Engineer: The target is the PH domain of sterol 3-beta-glucosyltransferase from Cryptococcus neoformans var. neoformans serotype D.

Target sequence: LLVKSGPLHKKASRSKLNTKFWVVLKNDVLSWYESTSDPYFPKGNISLQYCHSCDAVSGTRFKVRTSERNYTFTADTESSRDEWVKAIQKVMF

Starting antibody Fv, numbered sequentially along each chain: VH: QVQLVQSGAEVKKPGASVKVSCKAFGYTFTTYILHWVRQAPGQGLEWVGWIDLDDGDTNYAQKFQGRVTMTRDTSISTAYMELSRLRSDDTAVYYCARKGRGPYFFHIWGQGTMVTVSS VL: DIQMTQSPSSVSASVGDRVTIACRASESNDSLANWYQQRPGKAPQLLIYATKNRESGVPSRFSGSGSGTDFTLTINSLQPEDFATYYCQQYELLSVTFGGGTKLEIK

Modelled complex:
Amino acid sequence: LLVKSGPLHKKASRSKLNTKFWVVLKNDVLSWYESTSDPYFPKGNISLQYCHSCDAVSGTRFKVRTSERNYTFTADTESSRDEWVKAIQKVMF
Amino acid sequence: QVQLVQSGAEVKKPGASVKVSCKAFGYTFTTYILHWVRQAPGQGLEWVGWIDLDDGDTNYAQKFQGRVTMTRDTSISTAYMELSRLRSDDTAVYYCARKGRGPYFFHIWGQGTMVTVSS
Amino acid sequence: DIQMTQSPSSVSASVGDRVTIACRASESNDSLANWYQQRPGKAPQLLIYATKNRESGVPSRFSGSGSGTDFTLTINSLQPEDFATYYCQQYELLSVTFGGGTKLEIK
Repeated sequence: LLVKSGPLHKKASRSKLNTKFWVVLKNDVLSWYESTSDPYFPKGNISLQYCHSCDAVSGTRFKVRTSERNYTFTADTESSRDEWVKAIQKVMF
Repeated sequence: QVQLVQSGAEVKKPGASVKVSCKAFGYTFTTYILHWVRQAPGQGLEWVGWIDLDDGDTNYAQKFQGRVTMTRDTSISTAYMELSRLRSDDTAVYYCARKGRGPYFFHIWGQGTMVTVSS
Repeated sequence: DIQMTQSPSSVSASVGDRVTIACRASESNDSLANWYQQRPGKAPQLLIYATKNRESGVPSRFSGSGSGTDFTLTINSLQPEDFATYYCQQYELLSVTFGGGTKLEIK
């Protein structure tokens, strides 16, 4: 069940560069794709059932935190950031 | 078991600064935001702010902006809250608290640190 | 910023009574309220989260309800250990607001 989709920038773990992805929240999985023309091959994903937290942070950023890694996403606006955090928290709850 | 343990009581004079510590046990320190909440004697709970323990990002309540600094040392799983230019109305118990997985509710609280500011 | 108005500020009641505590948010958001119990000299303890969910170990006599801007905590059949101060709490995504508290005293 698709919950939300749209563009977000995501920080690479070893770089200061943010890359724009098409991000999809479906069921309890958050996935990101380099191209919308091939949604079967995500660049990465997070199973939200195993996450510790999802929080809004400064700017238009939010974080999804797991035991292995914390992921940082950046939206275009604070409103968009808030919508993502609320959607993800609702699925995690 | 998940636990937050705070430093001991402090007595300070007006104009001084105080730094309260909060050490985390039983979980990966950097996977949650840590909040600080205070309570003056006989009064309600007052949110001070939060720190993102991963990268040190902070957000402070407007009332404390310019006087509070929150930091952390991830190598010892310890967070700090420093309040400067103390006044008598800063006398309070200061709590650290960690939220749960979902909406911002505080499941884990430290035991509190009494800070007394007296002339 | 959301303001939380909690009422009453204090209430006297007897063991066995039913007590209702109200909390009103200043803005009509799709908000949830959390409730805490604080005994003298102790840190607050989570009682109800996300408006209606009891935390583990919380007796069924405690219940929460509400929507929009209006939230309530109800305690059915008060017990001696229920005499404490109760706080509601709401958050904006970057900030947190507590109600002013309700002291529940034995009559």

Analyst: Every structure and effect on binding here is a computed prediction, presumably a reasonable guess but not a measurement.

Engineer: What does VL L94S do in CDR-L3?

Analyst: It ranks about level with the starting design, which remains the incumbent. Leucine rests against target A56 and V57, while the smaller serine reaches only A56. VH D54 also stops packing against target N70. Neither loss appears to matter much.

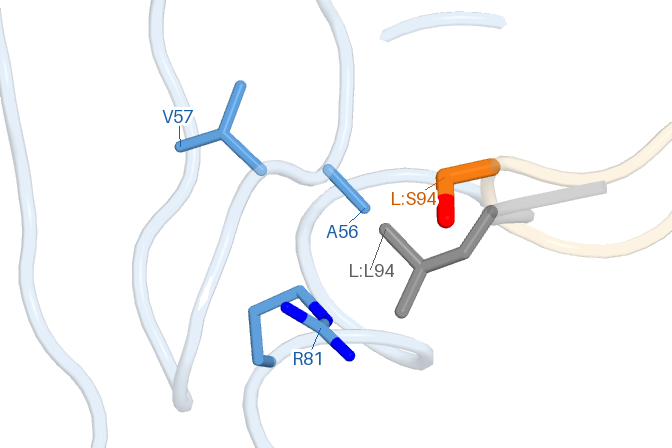
VL L94S is shown with the old side chain in gray, the new one in orange, and target A56, V57 and R81 in blue. Only one of the repeated predictions is pictured each time, with dashes for its possible hydrogen bonds; the text counts only contacts that most of the models share.

Engineer: And VH Y32D, in CDR-H1?

Analyst: Predicted affinity is essentially unchanged, so the incumbent stays. The tyrosine lies against target H52, whereas aspartate only grazes target R65. The backbones of VH T30 and T31 lose hydrogen bonds to target N70 and S53, but VH K99 gains one to S53, which may partly compensate.

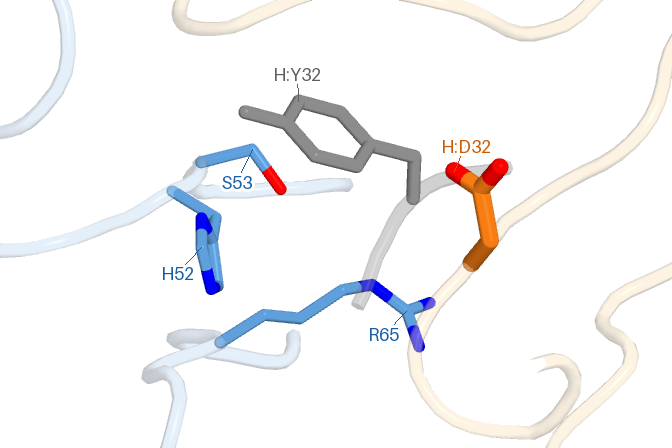
VH Y32D is shown with target H52, S53 and R65.

Engineer: How does VH R101P fare in CDR-H3?

Analyst: It ranks far worse. Arginine hydrogen-bonds to the target backbone at L48, C51 and M92 and packs against H52 and M92. The proline design has no reliable placement on the target, so its contacts are unknown. Proline lacks arginine's reach and restricts the backbone, which could distort the loop.

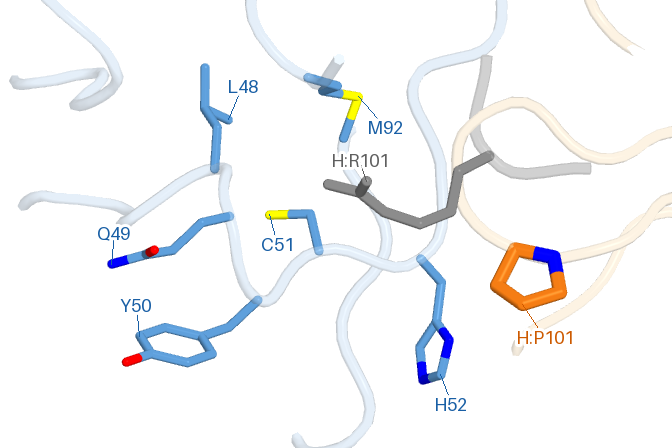
VH R101P is shown with target L48, C51, H52 and M92.

Engineer: What about VH D52F, in CDR-H2?

Analyst: Predicted affinity is much lower. The aspartate forms salt bridges with K63 and R65 on a target strand, and with phenylalanine no dependable complex emerges. A bulky, uncharged ring is probably a poor partner for these positive side chains.

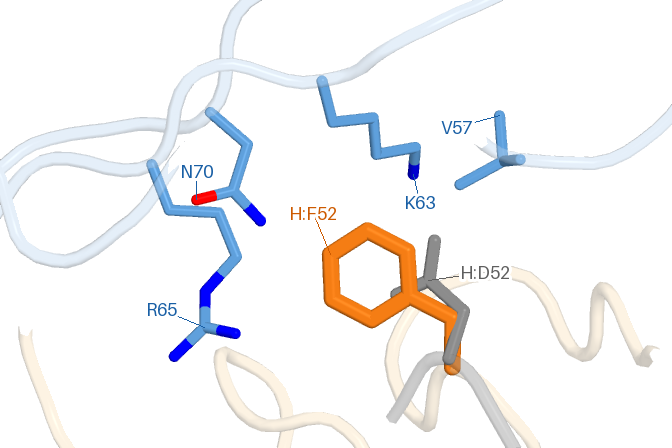
VH D52F appears beside target V57, K63, R65 and N70.

Engineer: Further along that loop, what happens with VH D57Y?

Analyst: It underperforms badly in silico. Aspartate pairs with target R61 and hydrogen-bonds to both the side chain and backbone of target S58. The tyrosine design's binding mode is uncertain, but a long, neutral side chain seems unlikely to reproduce that compact polar network.

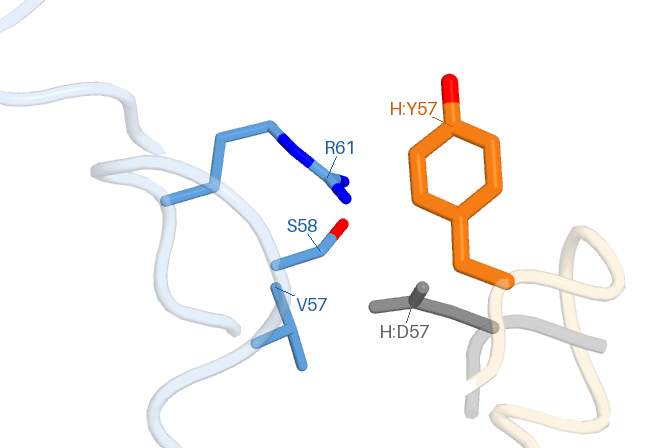
VH D57Y is shown with target V57, S58 and R61.

Engineer: How does VH Y104H, in CDR-H3, compare?

Analyst: It roughly ties with the incumbent and is not kept. Here tyrosine only brushes target D55, A56 and Q89, and histidine makes no persistent contact. VH I33 also loses its packing against target R65. With the tyrosine so lightly engaged, there may be little to lose.

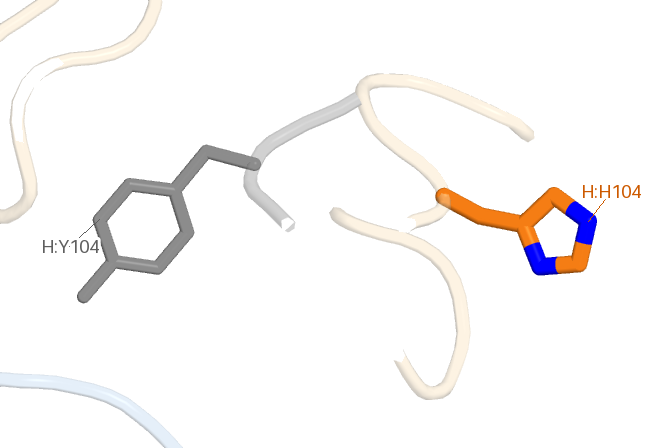
VH Y104H is shown with the old binder superimposed on the new pose.

Engineer: What does VH R101Y do?

Analyst: Predicted affinity holds about steady, and the incumbent stands. Tyrosine gives up arginine's hydrogen bonds to the target backbone but packs against target C51 and H52. CDR-H1 contacts shift too, with VH T28 and T31 gaining hydrogen bonds to the backbone of target S67 and T66. Taken with the proline result, this suggests that size or backbone freedom matters more here than charge.

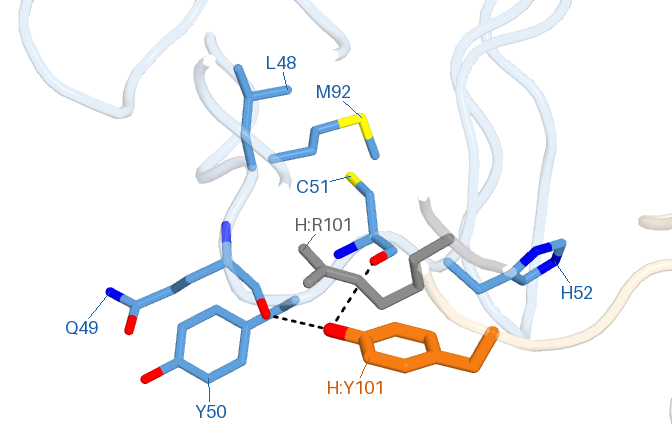
VH R101Y appears with target L48, C51, H52 and M92.

Engineer: And VH D52W?

Analyst: That design ranks far below the incumbent and has no trustworthy docked arrangement. Like phenylalanine, tryptophan cannot replace the salt bridges to target K63 and R65. Both substitutions add bulk while removing charge, so the two possible causes cannot be separated.

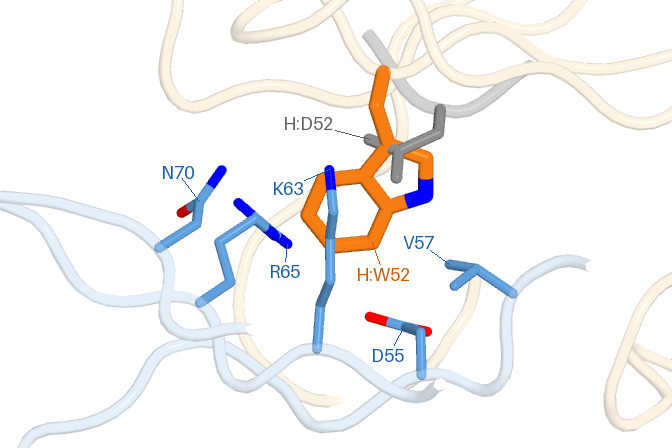
VH D52W is shown with target D55, V57, K63, R65 and N70.

Engineer: What comes of VL E92Y, in CDR-L3?

Analyst: It outperforms the starting design in silico and becomes the incumbent. Neither glutamate nor tyrosine touches the target consistently. Elsewhere, VH T28 gains a hydrogen bond to the backbone of target S67. VH T31 moves its backbone hydrogen bond from target S53 to H52, and trades packing against H52 for E68. VH R101 loses its bond to the backbone of target L48. The benefit may be indirect, as these shifts do not clearly explain it.

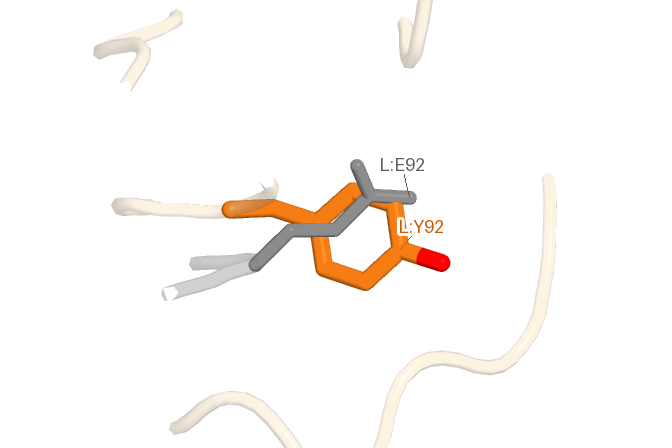
The VL E92Y substitution is shown close up.

Engineer: With that carried forward, what does VH K99N do in CDR-H3?

Analyst: Predicted affinity drops sharply. Lysine forms a salt bridge with D55 on a target strand, and the asparagine design cannot be placed with confidence. Being shorter and neutral, asparagine probably supplies neither the reach nor the charge that suits this spot.

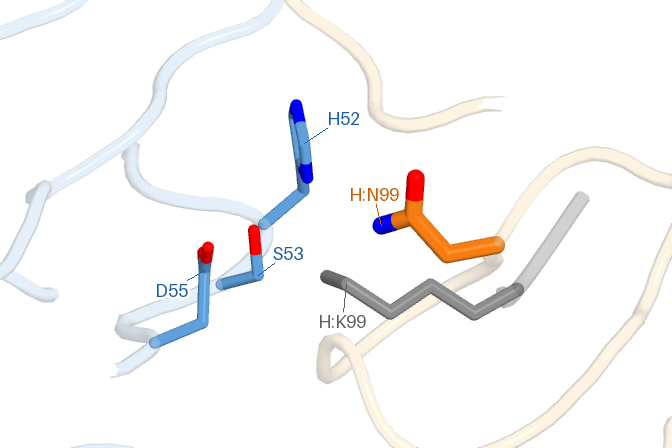
VH K99N is shown with target H52, S53 and D55.

Engineer: How about VH T31I, in CDR-H1?

Analyst: It ranks much worse. Threonine nestles against target loop residues E68 and R69, with its backbone hydrogen-bonded to target H52. Isoleucine only skims target H52, R65 and N70, and neighboring VH T28 and T30 lose their hydrogen bonds to target S67 and N70. The larger, nonpolar side chain may unseat this stretch of CDR-H1.

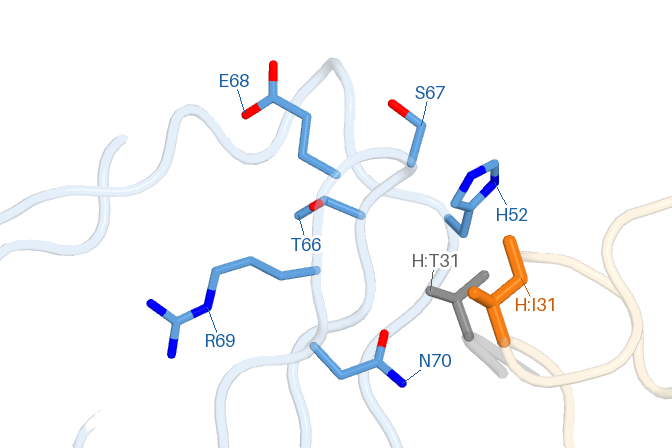
VH T31I appears with target H52 and the stretch from T66 to N70.

Engineer: What is the result for VH D54S, in CDR-H2?

Analyst: It underperforms the incumbent by a wide margin in silico. Aspartate makes a salt bridge with target K63, and both hydrogen-bonds to and packs against target N70. No reliable pose is available for serine. It is small and polar but neutral, which suggests that polarity alone is not enough here.

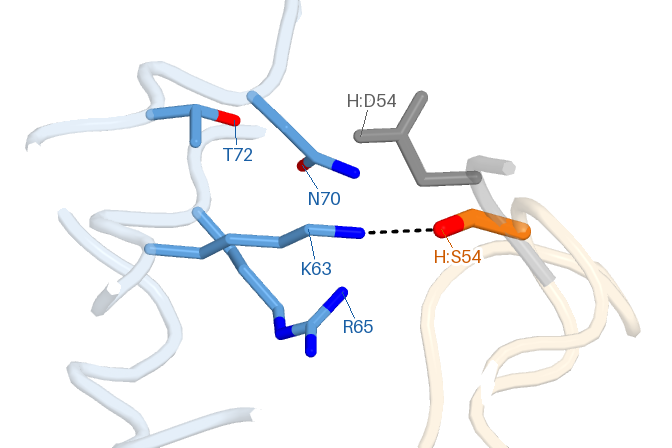
VH D54S is shown with target K63, R65, N70 and T72.

Engineer: And VH Y104K?

Analyst: Predicted affinity is far lower. In this incumbent, tyrosine lies against target D55 and hydrogen-bonds to the backbone of target A56. Lysine finds no lasting partner, not even that aspartate, and VH R101 loses contact with target F93. The tolerated histidine belongs to a background where the tyrosine is scarcely engaged, so the difference could reflect either the background or a preference for a ring.

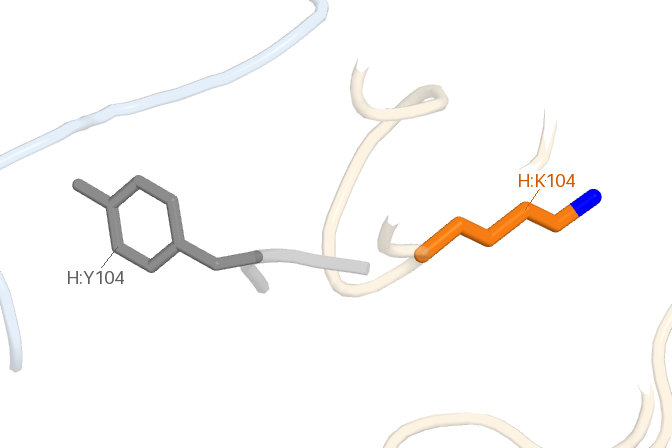
VH Y104K is shown with the old binder overlaid on the new pose.

Engineer: What does VH L53P do in CDR-H2?

Analyst: It ranks better and joins VL E92Y in the new incumbent. Neither leucine nor proline has a stable contact with the target. VH T31 gains packing against target S67 and a hydrogen bond to its backbone, while VH D52 and R101 stop packing against target K63 and F93. Proline might steady the loop carrying the aspartates, though that is an inference.

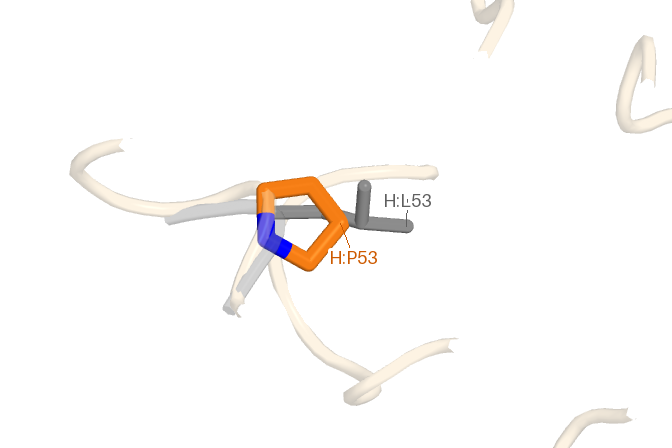
The VH L53P substitution is seen in close-up.

Engineer: How does VH F106L fare in CDR-H3?

Analyst: It falls far behind the incumbent in silico. Neither side chain engages the target steadily, yet VH T31 loses its hydrogen bond to the backbone of target S67 and its packing against S67 and E68. Phenylalanine may support the antibody's loops from within in a way leucine cannot.

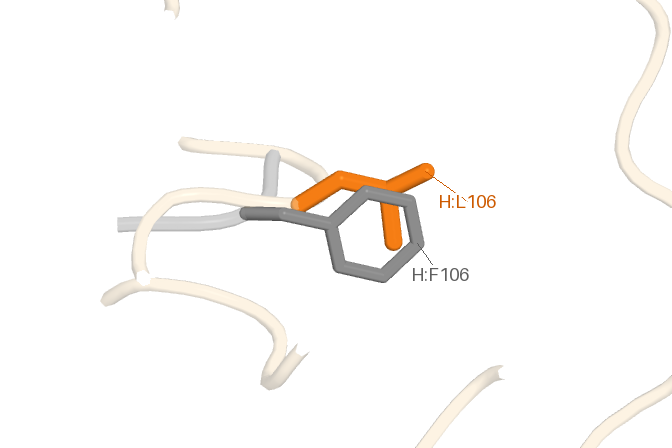
The close-up shows VH F106L.

Engineer: And next to it, VH F105A?

Analyst: Predicted affinity is much higher, making this the incumbent. Neither phenylalanine nor alanine keeps a contact with the target. VL L93 gains packing against target V85, while hydrogen bonds disappear between VH R101 and target C51, VH G102 and target H52, and VH Y104 and target Q89. These changes do not account for so large a gain. Removing the ring may let CDR-H3 settle differently.

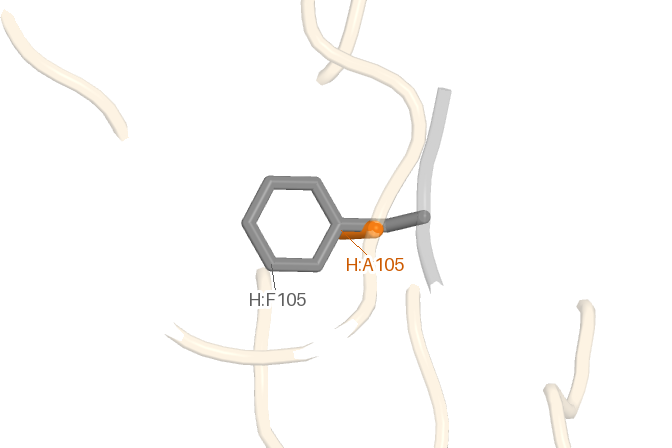
The close-up shows VH F105A.

Engineer: Which design is best overall?

Analyst: The one combining VH L53P/F105A with VL E92Y. It ranks far better than the start, and its interface is predicted with confidence. In this complex, VL Y92 does reach the target, packing against and hydrogen-bonding to K86.

Its sequence is: VH: QVQLVQSGAEVKKPGASVKVSCKAFGYTFTTYILHWVRQAPGQGLEWVGWIDPDDGDTNYAQKFQGRVTMTRDTSISTAYMELSRLRSDDTAVYYCARKGRGPYAFHIWGQGTMVTVSS VL: DIQMTQSPSSVSASVGDRVTIACRASESNDSLANWYQQRPGKAPQLLIYATKNRESGVPSRFSGSGSGTDFTLTINSLQPEDFATYYCQQYYLLSVTFGGGTKLEIK

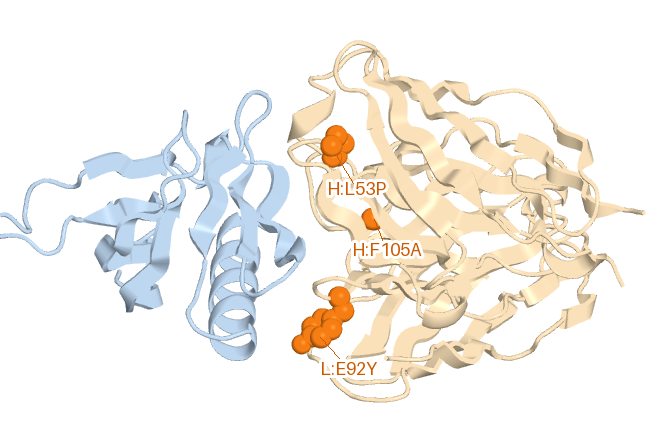
The whole final complex is shown with the target in pale blue, the binder in pale orange, and side chains that differ from the start as orange spheres.

Engineer: What does this target want from a binder?

Analyst: The predictions favor an acidic CDR-H2 facing target R61, K63 and R65. That means aspartates at VH 52, 54 and 57, with VH D55 also forming salt bridges, though no substitution tests it. They favor threonine at VH 31, against the target loop from S67 to R69, and lysine at VH 99, which in the best design hydrogen-bonds to target H52 and S53 instead of pairing with D55. VH 101 accepts arginine or tyrosine against target H52, and tyrosine suits VH 104, where it lies against target S53, D55, Q89 and F93. VL Y92 and L93 cover the target helix around K86, while VL 94 and VH 32 appear more tolerant.

Behind the contacts, the predictions favor proline at VH 53, alanine at VH 105 and phenylalanine at VH 106. They disfavor aromatic bulk at VH 52 or 57, loss of charge at VH 54 or 99, isoleucine at VH 31, proline at VH 101, lysine at VH 104 and leucine at VH 106.